# Nanobody Variants Against a DUF2750 Domain-Containing Protein

The target is a bacterial DUF2750 domain-containing protein.

Target sequence: MSYELSDTERNAALQLNADYRFDHFISKLVEHEELFVLTDEHGVMMLTTDDEDCIPVWPHPEYAKAWAEGEWADCKPQSITLKVWLDRWIDGMEQDELCVAVFPTPDQEGIVLEPADVADAIAQKQAKRG

Starting nanobody, numbered sequentially rather than by an antibody scheme: QLQLQESGPGLVKPSETLSLTCTVSGGSVTTPDVYWGWIRQPPGKGLEWIGHIYDLEETNYNPSLENRVTISVDTSKNQFSLKLSSVTAADTAVYYCARIKYYDDSGILTMVRGQGTLVTVSS

Co-folded model of the target and the binder:
């Protein structure tokens, strides 16, 4: 079950620049222990940005749905738990040389990071919450 | 390291058959529990799945294309291929081959793609 997302929070988050959306994503991921990708019947949605293949990720399914408008409307958000992300996806994506595109919006691209760097940010946030 | 490379003609005439080959290196097309597939991206649009083959025999094709698509594997050359018949201008796209698998047990497939090759359908 995704966290409750108010209209006020949604509108504010969508106006954040990419650095702040990254911080927001990490905070929500650590707090609620899940993230969202987009999928269709053939697998996870991927994109190419700055010559790198990436999997886009979001802290809430409403952001993923908003990104998927138009020709991508057949894609659906699907959750990955924080534990599965750290235990399986980080290593899998590293082996496959895939990056993470964090919290893109219809108007702005997300920050693109190596999976290990995302894992490091998660660990740092977890330590601060202590 | 696994690498996938598409090859084939960049220009195909309407009504003809588009034929592409993917050469796999750093891995084997016989690797178990792996899907070998084709996807494409028409200009200005998102990715569209064409189909895949699992365990060298089991094919699954996009229903909108299935009457025109054949995917096959050549284990002796470590390659797999796409044939798309009766092409029209709507089939113009960047075509990618991919290795597809699950990272976890959740049912989410993930992929490693080749660099892609532009195929233009034009007279």
């Amino acid at each position: 079950m995704s966290y409750e997302l108010s209209d006020t929070e949604r509108n504010a988050a969508l106006q954040l620049n990419a650095d702040y959306r990254f911080d927001h994503f990490i905070s929500k991921l650590v707090e609620h222990e899940e993230l969202f990708v987009l999928t269709d019947e053939h697998g996870v949605m991927m994109l190419t940005t700055d010559d790198e293949d990436c999997i886009p990720v979001w802290p809430h399914p409403e952001y993923a749905k908003a990104w998927a408008e138009g020709e991508w409307a057949d894609c659906k958000p699907q959750s990955i738990t924080l534990k599965v992300w750290l235990d399986r996806w980080i290593d899998g994506m590293e082996q496959d040389e895939l990056c993470v595109a964090v919290f893109p919006t219809p108007d702005q691209e997300g920050i693109v990071l190596e999976p290990a760097d995302v894992a490091d940010a998660i660990a740092q946030k977890q330590a601060k919450r202590g | 390291q696994l690498q996938l490379q598409e090859s084939g003609p960049g220009l195909v005439k309407p009504s003809e058959t588009l034929s592409l080959t993917c050469t796999v290196s750093g891995g084997s097309v016989t690797t178990p529990d792996v899907y070998w597939g084709w996807i494409r991206q028409p200009p200005g649009k998102g990715l569209e799945w064409i189909g895949h083959i699992y365990d060298l025999e089991e094919t699954n094709y996009n229903p909108s294309l299935e009457n025109r698509v054949t995917i096959s594997v050549d284990t002796s050359k470590n390659q797999f291929s796409l044939k798309l018949s009766s092409v029209t201008a709507a089939d113009t796209a960047v075509y990618y081959c991919a290795r597809i698998k699950y990272y976890d047990d959740s049912g989410i497939l993930t992929m490693v793609r080749g660099q892609g090759t532009l195929v233009t359908v034009s007279s």

All structures and outcomes here come from computed models of the complex and their scoring, not from measurement.

## CDR2 beside the target's His42 loop

Problem: The first round puts p.His52Phe into the binder's CDR2. How does it compare with the starting design?

Solution: p.His52Phe is superior by the score and becomes the incumbent, the design on which further edits are made. His52 only grazes target His42, and Phe52 has no consistent partner, but the binder shifts position. Binder Leu47 now meets target His42 and binder Lys101 forms a salt bridge with target Asp96, while binder Val112 leaves Asp96. The benefit probably comes from this rearrangement.

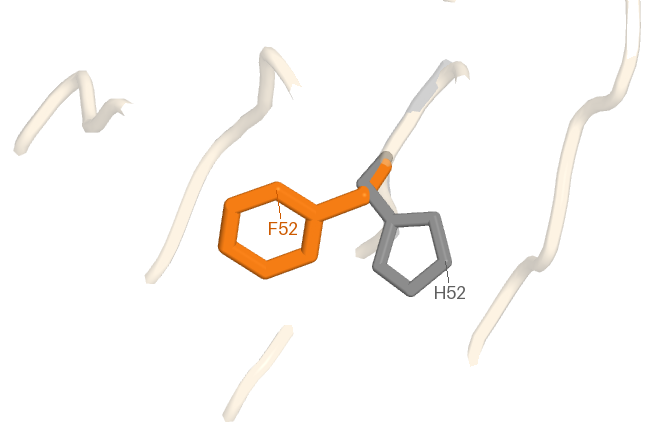
p.His52Phe, with the old binder overlaid on the new pose and no target residue near enough to draw; close-ups show the old side chain gray, the new orange and target residues blue. These views use one predicted model apiece and draw its polar contacts as dashes; only those that persist from model to model count as bonds in the text.

## CDR3 between the target's loop and helix

Problem: With Phe52 in place, what does the longer, nonpolar side chain of p.Thr110Met do?

Solution: p.Thr110Met is about level by the score, so the incumbent stays. Thr110 rests against target Val44, Met46 and Trp89. Methionine keeps Val44 and Trp89 and exchanges Met46 for target Ile55, apparently an even trade.

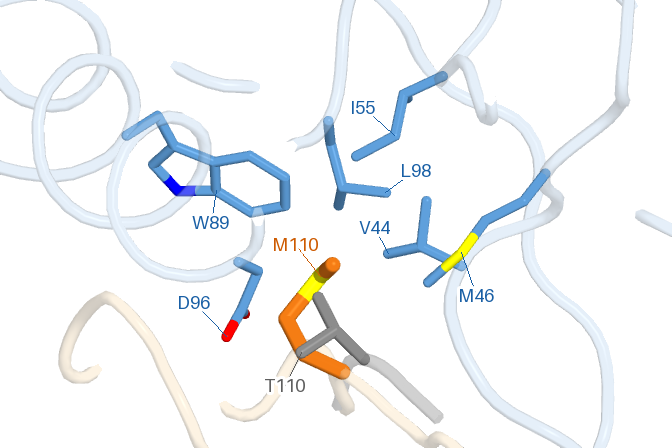
p.Thr110Met among target Val44, Met46, Ile55 and Trp89.

Problem: p.Tyr103Trp exchanges one aromatic residue for another. How does it fare?

Solution: By the score, p.Tyr103Trp is far inferior. Tyr103 lies against target Trp89, Gly92, Met93 and Asp96, hydrogen bonding to Asp96 and the Gly92 backbone, while its own backbone bonds to target Arg88. Tryptophan keeps much of this but loses Asp96 and the Gly92 bond. Binder Asp104 and Ile108 also lose packing, although binder Lys101 gains a bond to Gly92. The missing hydroxyl and the bulkier ring may both contribute.

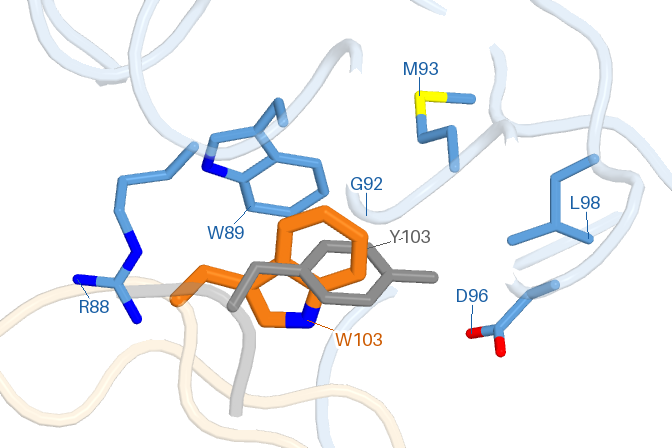
p.Tyr103Trp beside target Arg88, Trp89, Gly92, Met93 and Asp96.

Problem: What happens when p.Leu109Arg adds a positive charge?

Solution: p.Leu109Arg roughly ties with the incumbent and is not kept. Both residues touch target His42 and pair backbone to backbone with target Val44. Arginine gives up target Gly43 but hydrogen bonds to the backbone of target Glu41. The position may be tolerant because its main chain does much of the work.

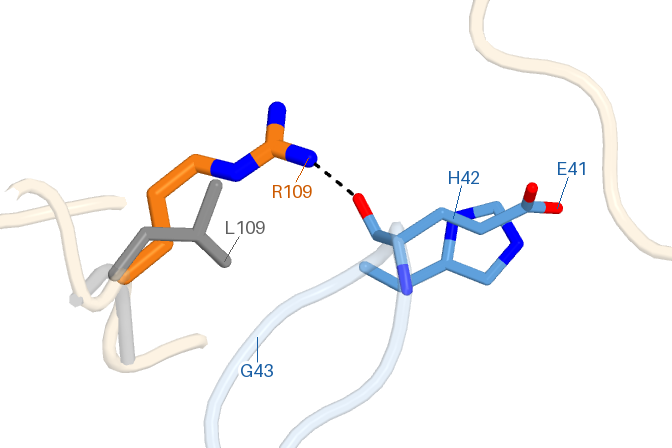
p.Leu109Arg next to target Glu41, His42 and Gly43.

Problem: p.Ile108Thr keeps a branched side chain but makes it smaller and polar. What follows?

Solution: p.Ile108Thr is inferior by the score. Ile108 nestles against target Gln78, Ile80 and Trp89, whereas threonine reaches only Trp89. Binder Tyr103 also loses its hydrogen bonds to target Gly92 and Asp96 and its contact with Met93. New contacts with target Arg88 and Gly92 do not appear to compensate, suggesting that this patch prefers nonpolar bulk.

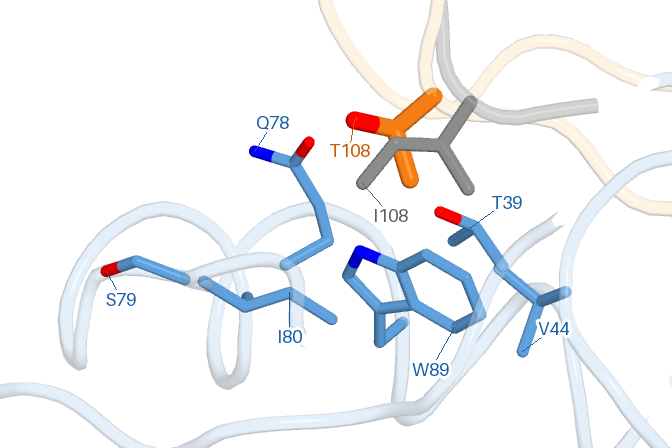
p.Ile108Thr facing target Thr39, Gln78, Ile80 and Trp89.

Problem: This round removes an acidic side chain with p.Asp104Gly. How does the design respond?

Solution: p.Asp104Gly is inferior by the score, and by a wide margin. Asp104 sits against target Val84, Arg88 and Trp89 and hydrogen bonds to Trp89; glycine merely brushes Arg88. Binder Tyr103 also loses its backbone bond to Arg88 and its packing against target Asp96, so the aspartate probably helps position its neighbor.

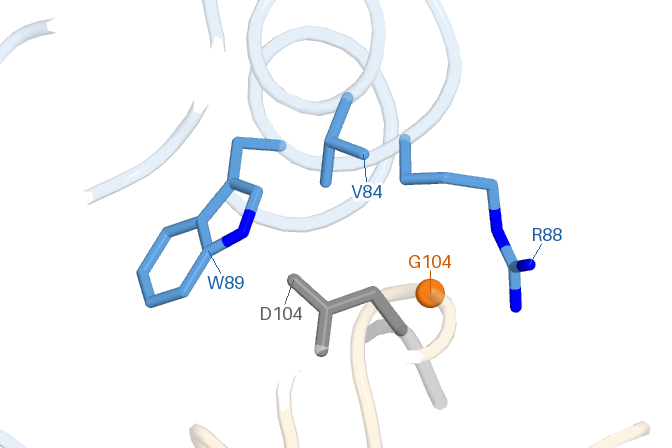
p.Asp104Gly with target Val84, Arg88 and Trp89.

Problem: p.Lys101Asn replaces a long, charged side chain with a short amide. Where does it rank?

Solution: p.Lys101Asn comes out far inferior by the score. Lys101 forms a salt bridge with target Asp96, which neutral asparagine cannot do. That loss plausibly contributes, but the variant cannot be placed reliably on the target, so its contacts are unknown.

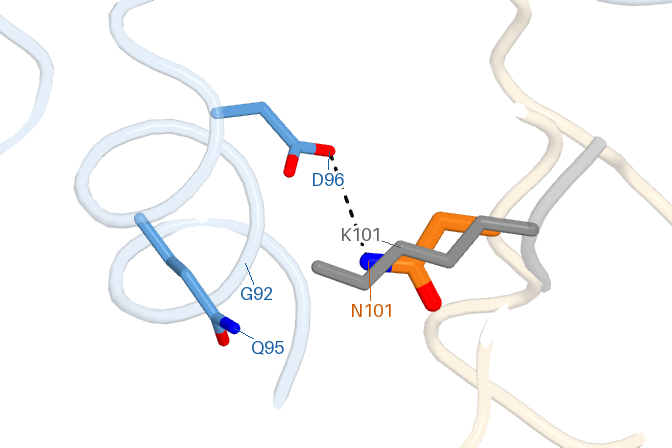
p.Lys101Asn near target Gly92, Gln95 and Asp96.

Problem: What is the effect of introducing an indole ring with p.Met111Trp?

Solution: The p.Met111Trp variant is far inferior by the score. Met111 leans on target His42, and with tryptophan there the modelled binding arrangement becomes uncertain. A rigid ring may not fit where a flexible chain does.

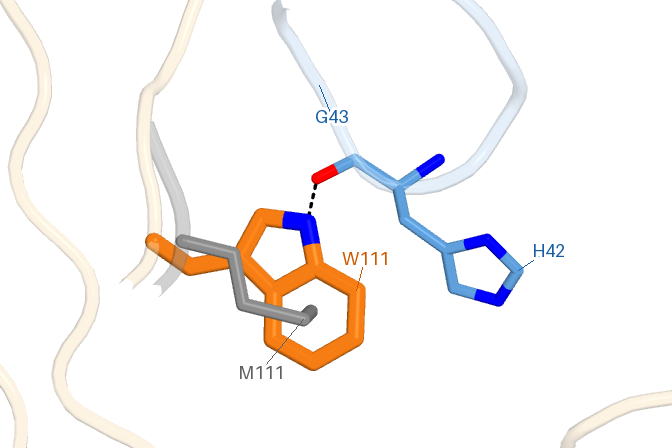
p.Met111Trp alongside target His42 and Gly43.

Problem: p.Ile108Val shortens a side chain by one carbon and keeps it nonpolar. How does it compare?

Solution: By the score, p.Ile108Val is inferior. Valine retains target Gln78 and Trp89 but no longer reaches target Ile80. Threonine loses that contact too, which suggests that reach matters here and nonpolar character alone is not enough.

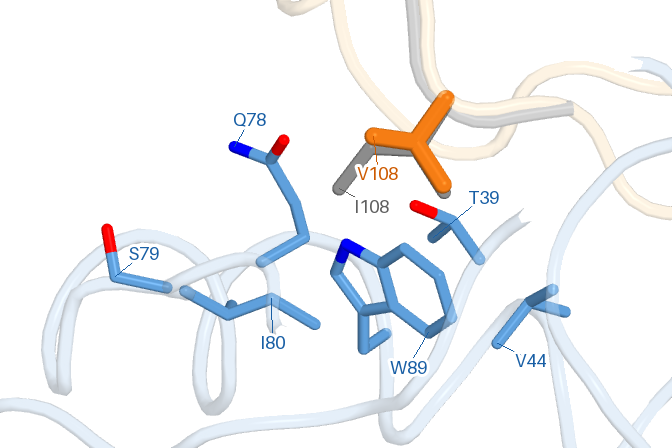
p.Ile108Val opposite target Thr39, Gln78, Ile80 and Trp89.

Problem: How does the binder fare with p.Thr110Gly?

Solution: p.Thr110Gly proves far inferior by the score. Glycine has no side chain to lay against target Val44, Met46 and Trp89, and no trustworthy model of the complex emerges. Lost packing and a floppier CDR3 are both possible causes.

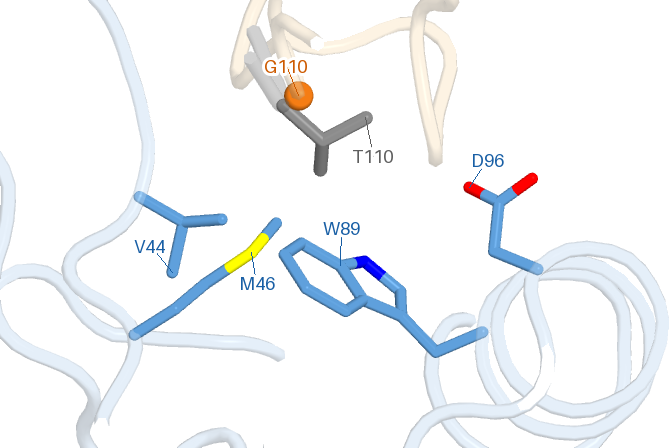
p.Thr110Gly amid target Val44, Met46, Trp89 and Asp96.

Problem: At the same position, how does it fare with p.Thr110Ile?

Solution: p.Thr110Ile is superior by the score, and the new incumbent carries both Phe52 and Ile110. Isoleucine keeps target Val44 and Trp89 and drops Met46, so the contacts alone do not explain the gain. It may suit these nonpolar partners by keeping threonine's branched shape without the hydroxyl, a combination that neither methionine nor glycine offers.

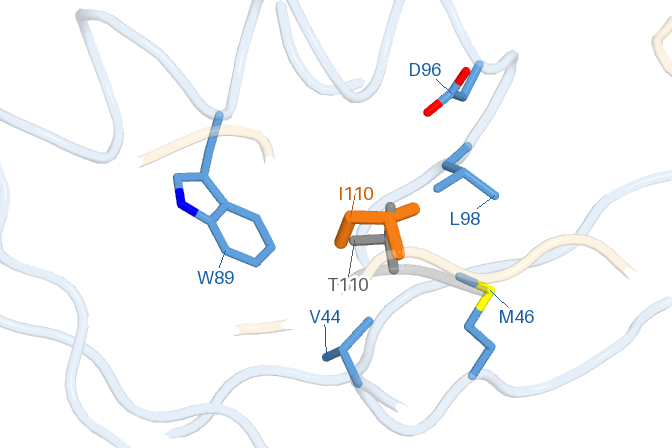
p.Thr110Ile among target Val44, Met46, Trp89 and Leu98.

## CDR2's acidic residues

Problem: p.Glu58Ile turns a charged residue of this incumbent into a nonpolar one. What results?

Solution: p.Glu58Ile leaves the score essentially unchanged, and the incumbent stands. Neither glutamate nor isoleucine makes lasting contact with the target, so the added nonpolar surface presumably has nothing to pack against.

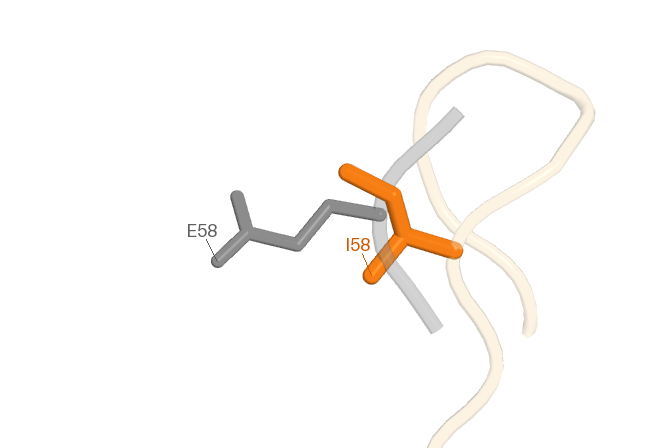
p.Glu58Ile, with no target residue close enough to draw.

Problem: Next door, p.Glu57Arg reverses a charge. What does that do?

Solution: p.Glu57Arg is on a par with the incumbent by the score and is not carried forward. Neither side chain engages the target consistently, which probably explains why the sign of the charge makes so little difference.

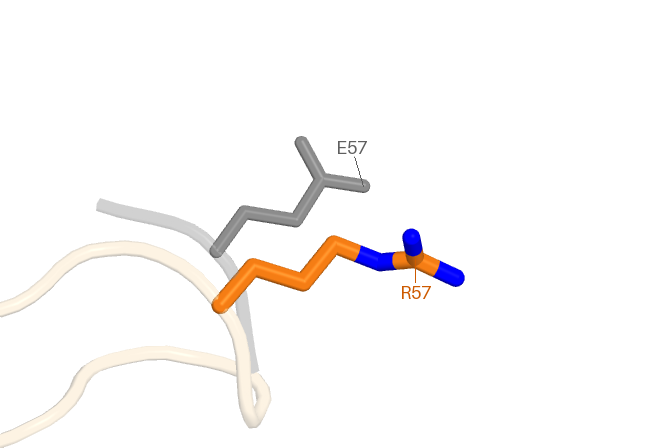
p.Glu57Arg, with no target residue within drawing range.

## CDR3 at the target's Asp96, Trp89 and His42

Problem: This round tries p.Lys101Gly. How does it stand against the incumbent?

Solution: p.Lys101Gly is inferior by the score. The salt bridge to target Asp96 disappears, glycine finds no stable partner, and binder Asp104 loses contact with target Arg88. Both replacements of Lys101 point to a role for its charge. The contacts do not explain why asparagine costs more, and the two edits are made on different incumbents.

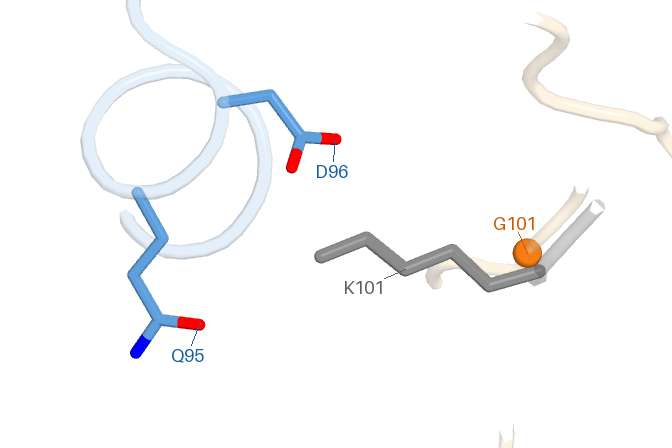
p.Lys101Gly near target Gln95 and Asp96.

Problem: p.Tyr103Met puts a flexible chain in place of a ring. What is the outcome?

Solution: By the score, p.Tyr103Met is far inferior. Methionine still touches target Trp89 and Gly92 but loses Met93, Asp96 and all of tyrosine's hydrogen bonds. Binder Asp104 also comes away from target Arg88 and Trp89. Together with the tryptophan result, this suggests that the site favors a ring of tyrosine's size tipped with a hydroxyl.

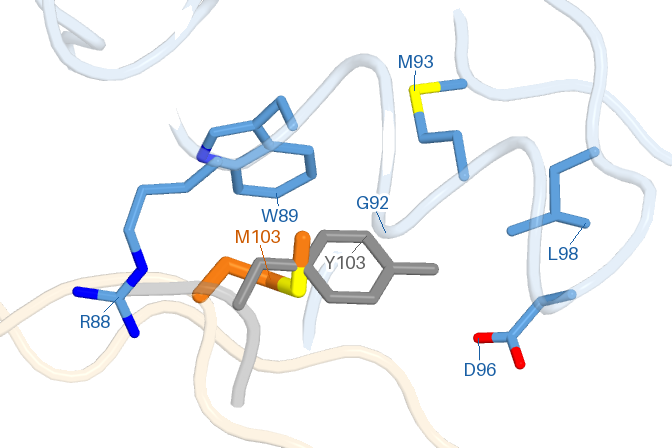
p.Tyr103Met beside target Arg88, Trp89, Gly92, Met93 and Asp96.

Problem: What happens when p.Met111Gly takes away the methionine side chain?

Solution: p.Met111Gly is far inferior by the score. The side chain that meets target His42 is gone, and the binder's placement becomes unreliable. Since tryptophan also does poorly, an intermediate size seems preferred, though the His42 contact alone hardly explains so large an effect.

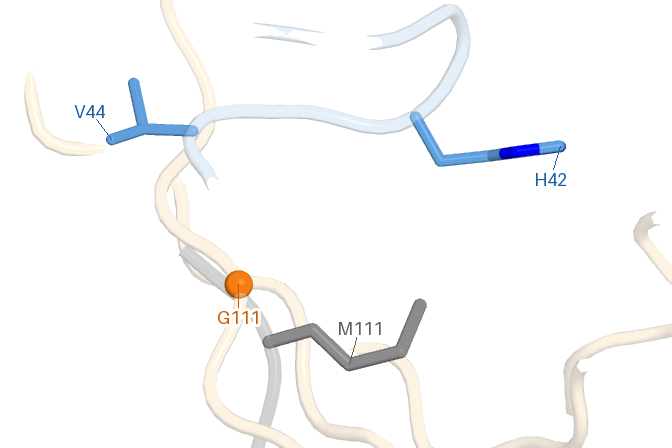
p.Met111Gly alongside target His42 and Val44.

Problem: p.Asp104Tyr trades a small acid for an aromatic residue. How does it rank?

Solution: p.Asp104Tyr ranks as far inferior by the score. Asp104 fits against target Val84, Arg88 and Trp89, while the tyrosine variant yields no dependable arrangement to inspect. With glycine also disfavored, a compact hydrogen bond acceptor seems to suit Trp89, and its negative charge may complement Arg88.

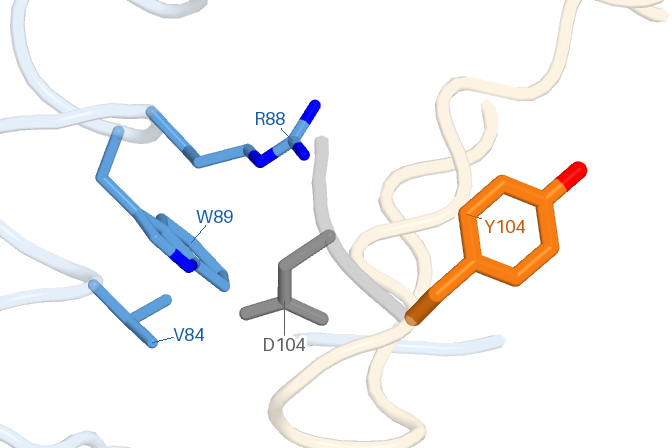
p.Asp104Tyr with target Val84, Arg88 and Trp89.

## The interface as a whole

The best design of the series carries p.His52Phe and p.Thr110Ile. It is far superior to the start by the score, and its interface is predicted with moderate confidence.

Final sequence: QLQLQESGPGLVKPSETLSLTCTVSGGSVTTPDVYWGWIRQPPGKGLEWIGFIYDLEETNYNPSLENRVTISVDTSKNQFSLKLSSVTAADTAVYYCARIKYYDDSGILIMVRGQGTLVTVSS

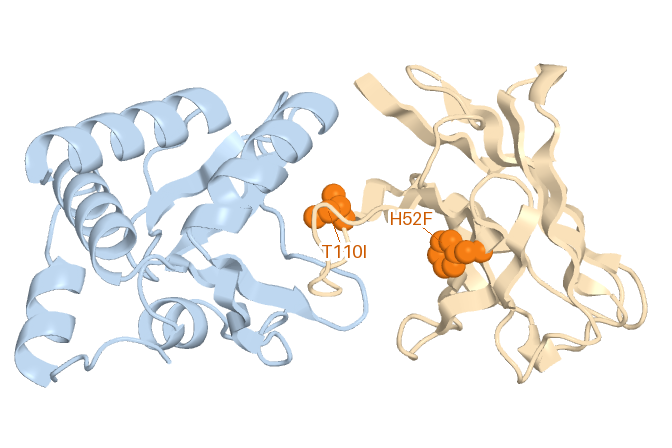
The whole final complex, with the target pale blue, the binder pale orange and the side chains that differ from the start as orange spheres.

The predictions favor a binder whose CDR3 surrounds target Trp89 while engaging target Asp96 and the loop from His42 to Val44. On the helical side, they favor tyrosine at binder position 103 for packing and hydrogen bonding, aspartate at 104, and positive charge facing Asp96, supplied by Lys101 and the unedited Arg99. At binder positions 108 and 110 they favor isoleucine, apparently for its reach toward target Ile80 and its branched, nonpolar fit against target Val44 and Trp89.

Along the target's loop, the models prefer methionine at binder position 111, while 109 accepts leucine or arginine with its backbone bond intact. In CDR2, phenylalanine at 52 seems to help indirectly, and the edits tried at 57 and 58 make little difference. The predictions argue against glycine at 101, 104, 110 or 111, shorter side chains at 108, removing the charge at 101, replacing Tyr103, and large aromatic rings at 104 or 111.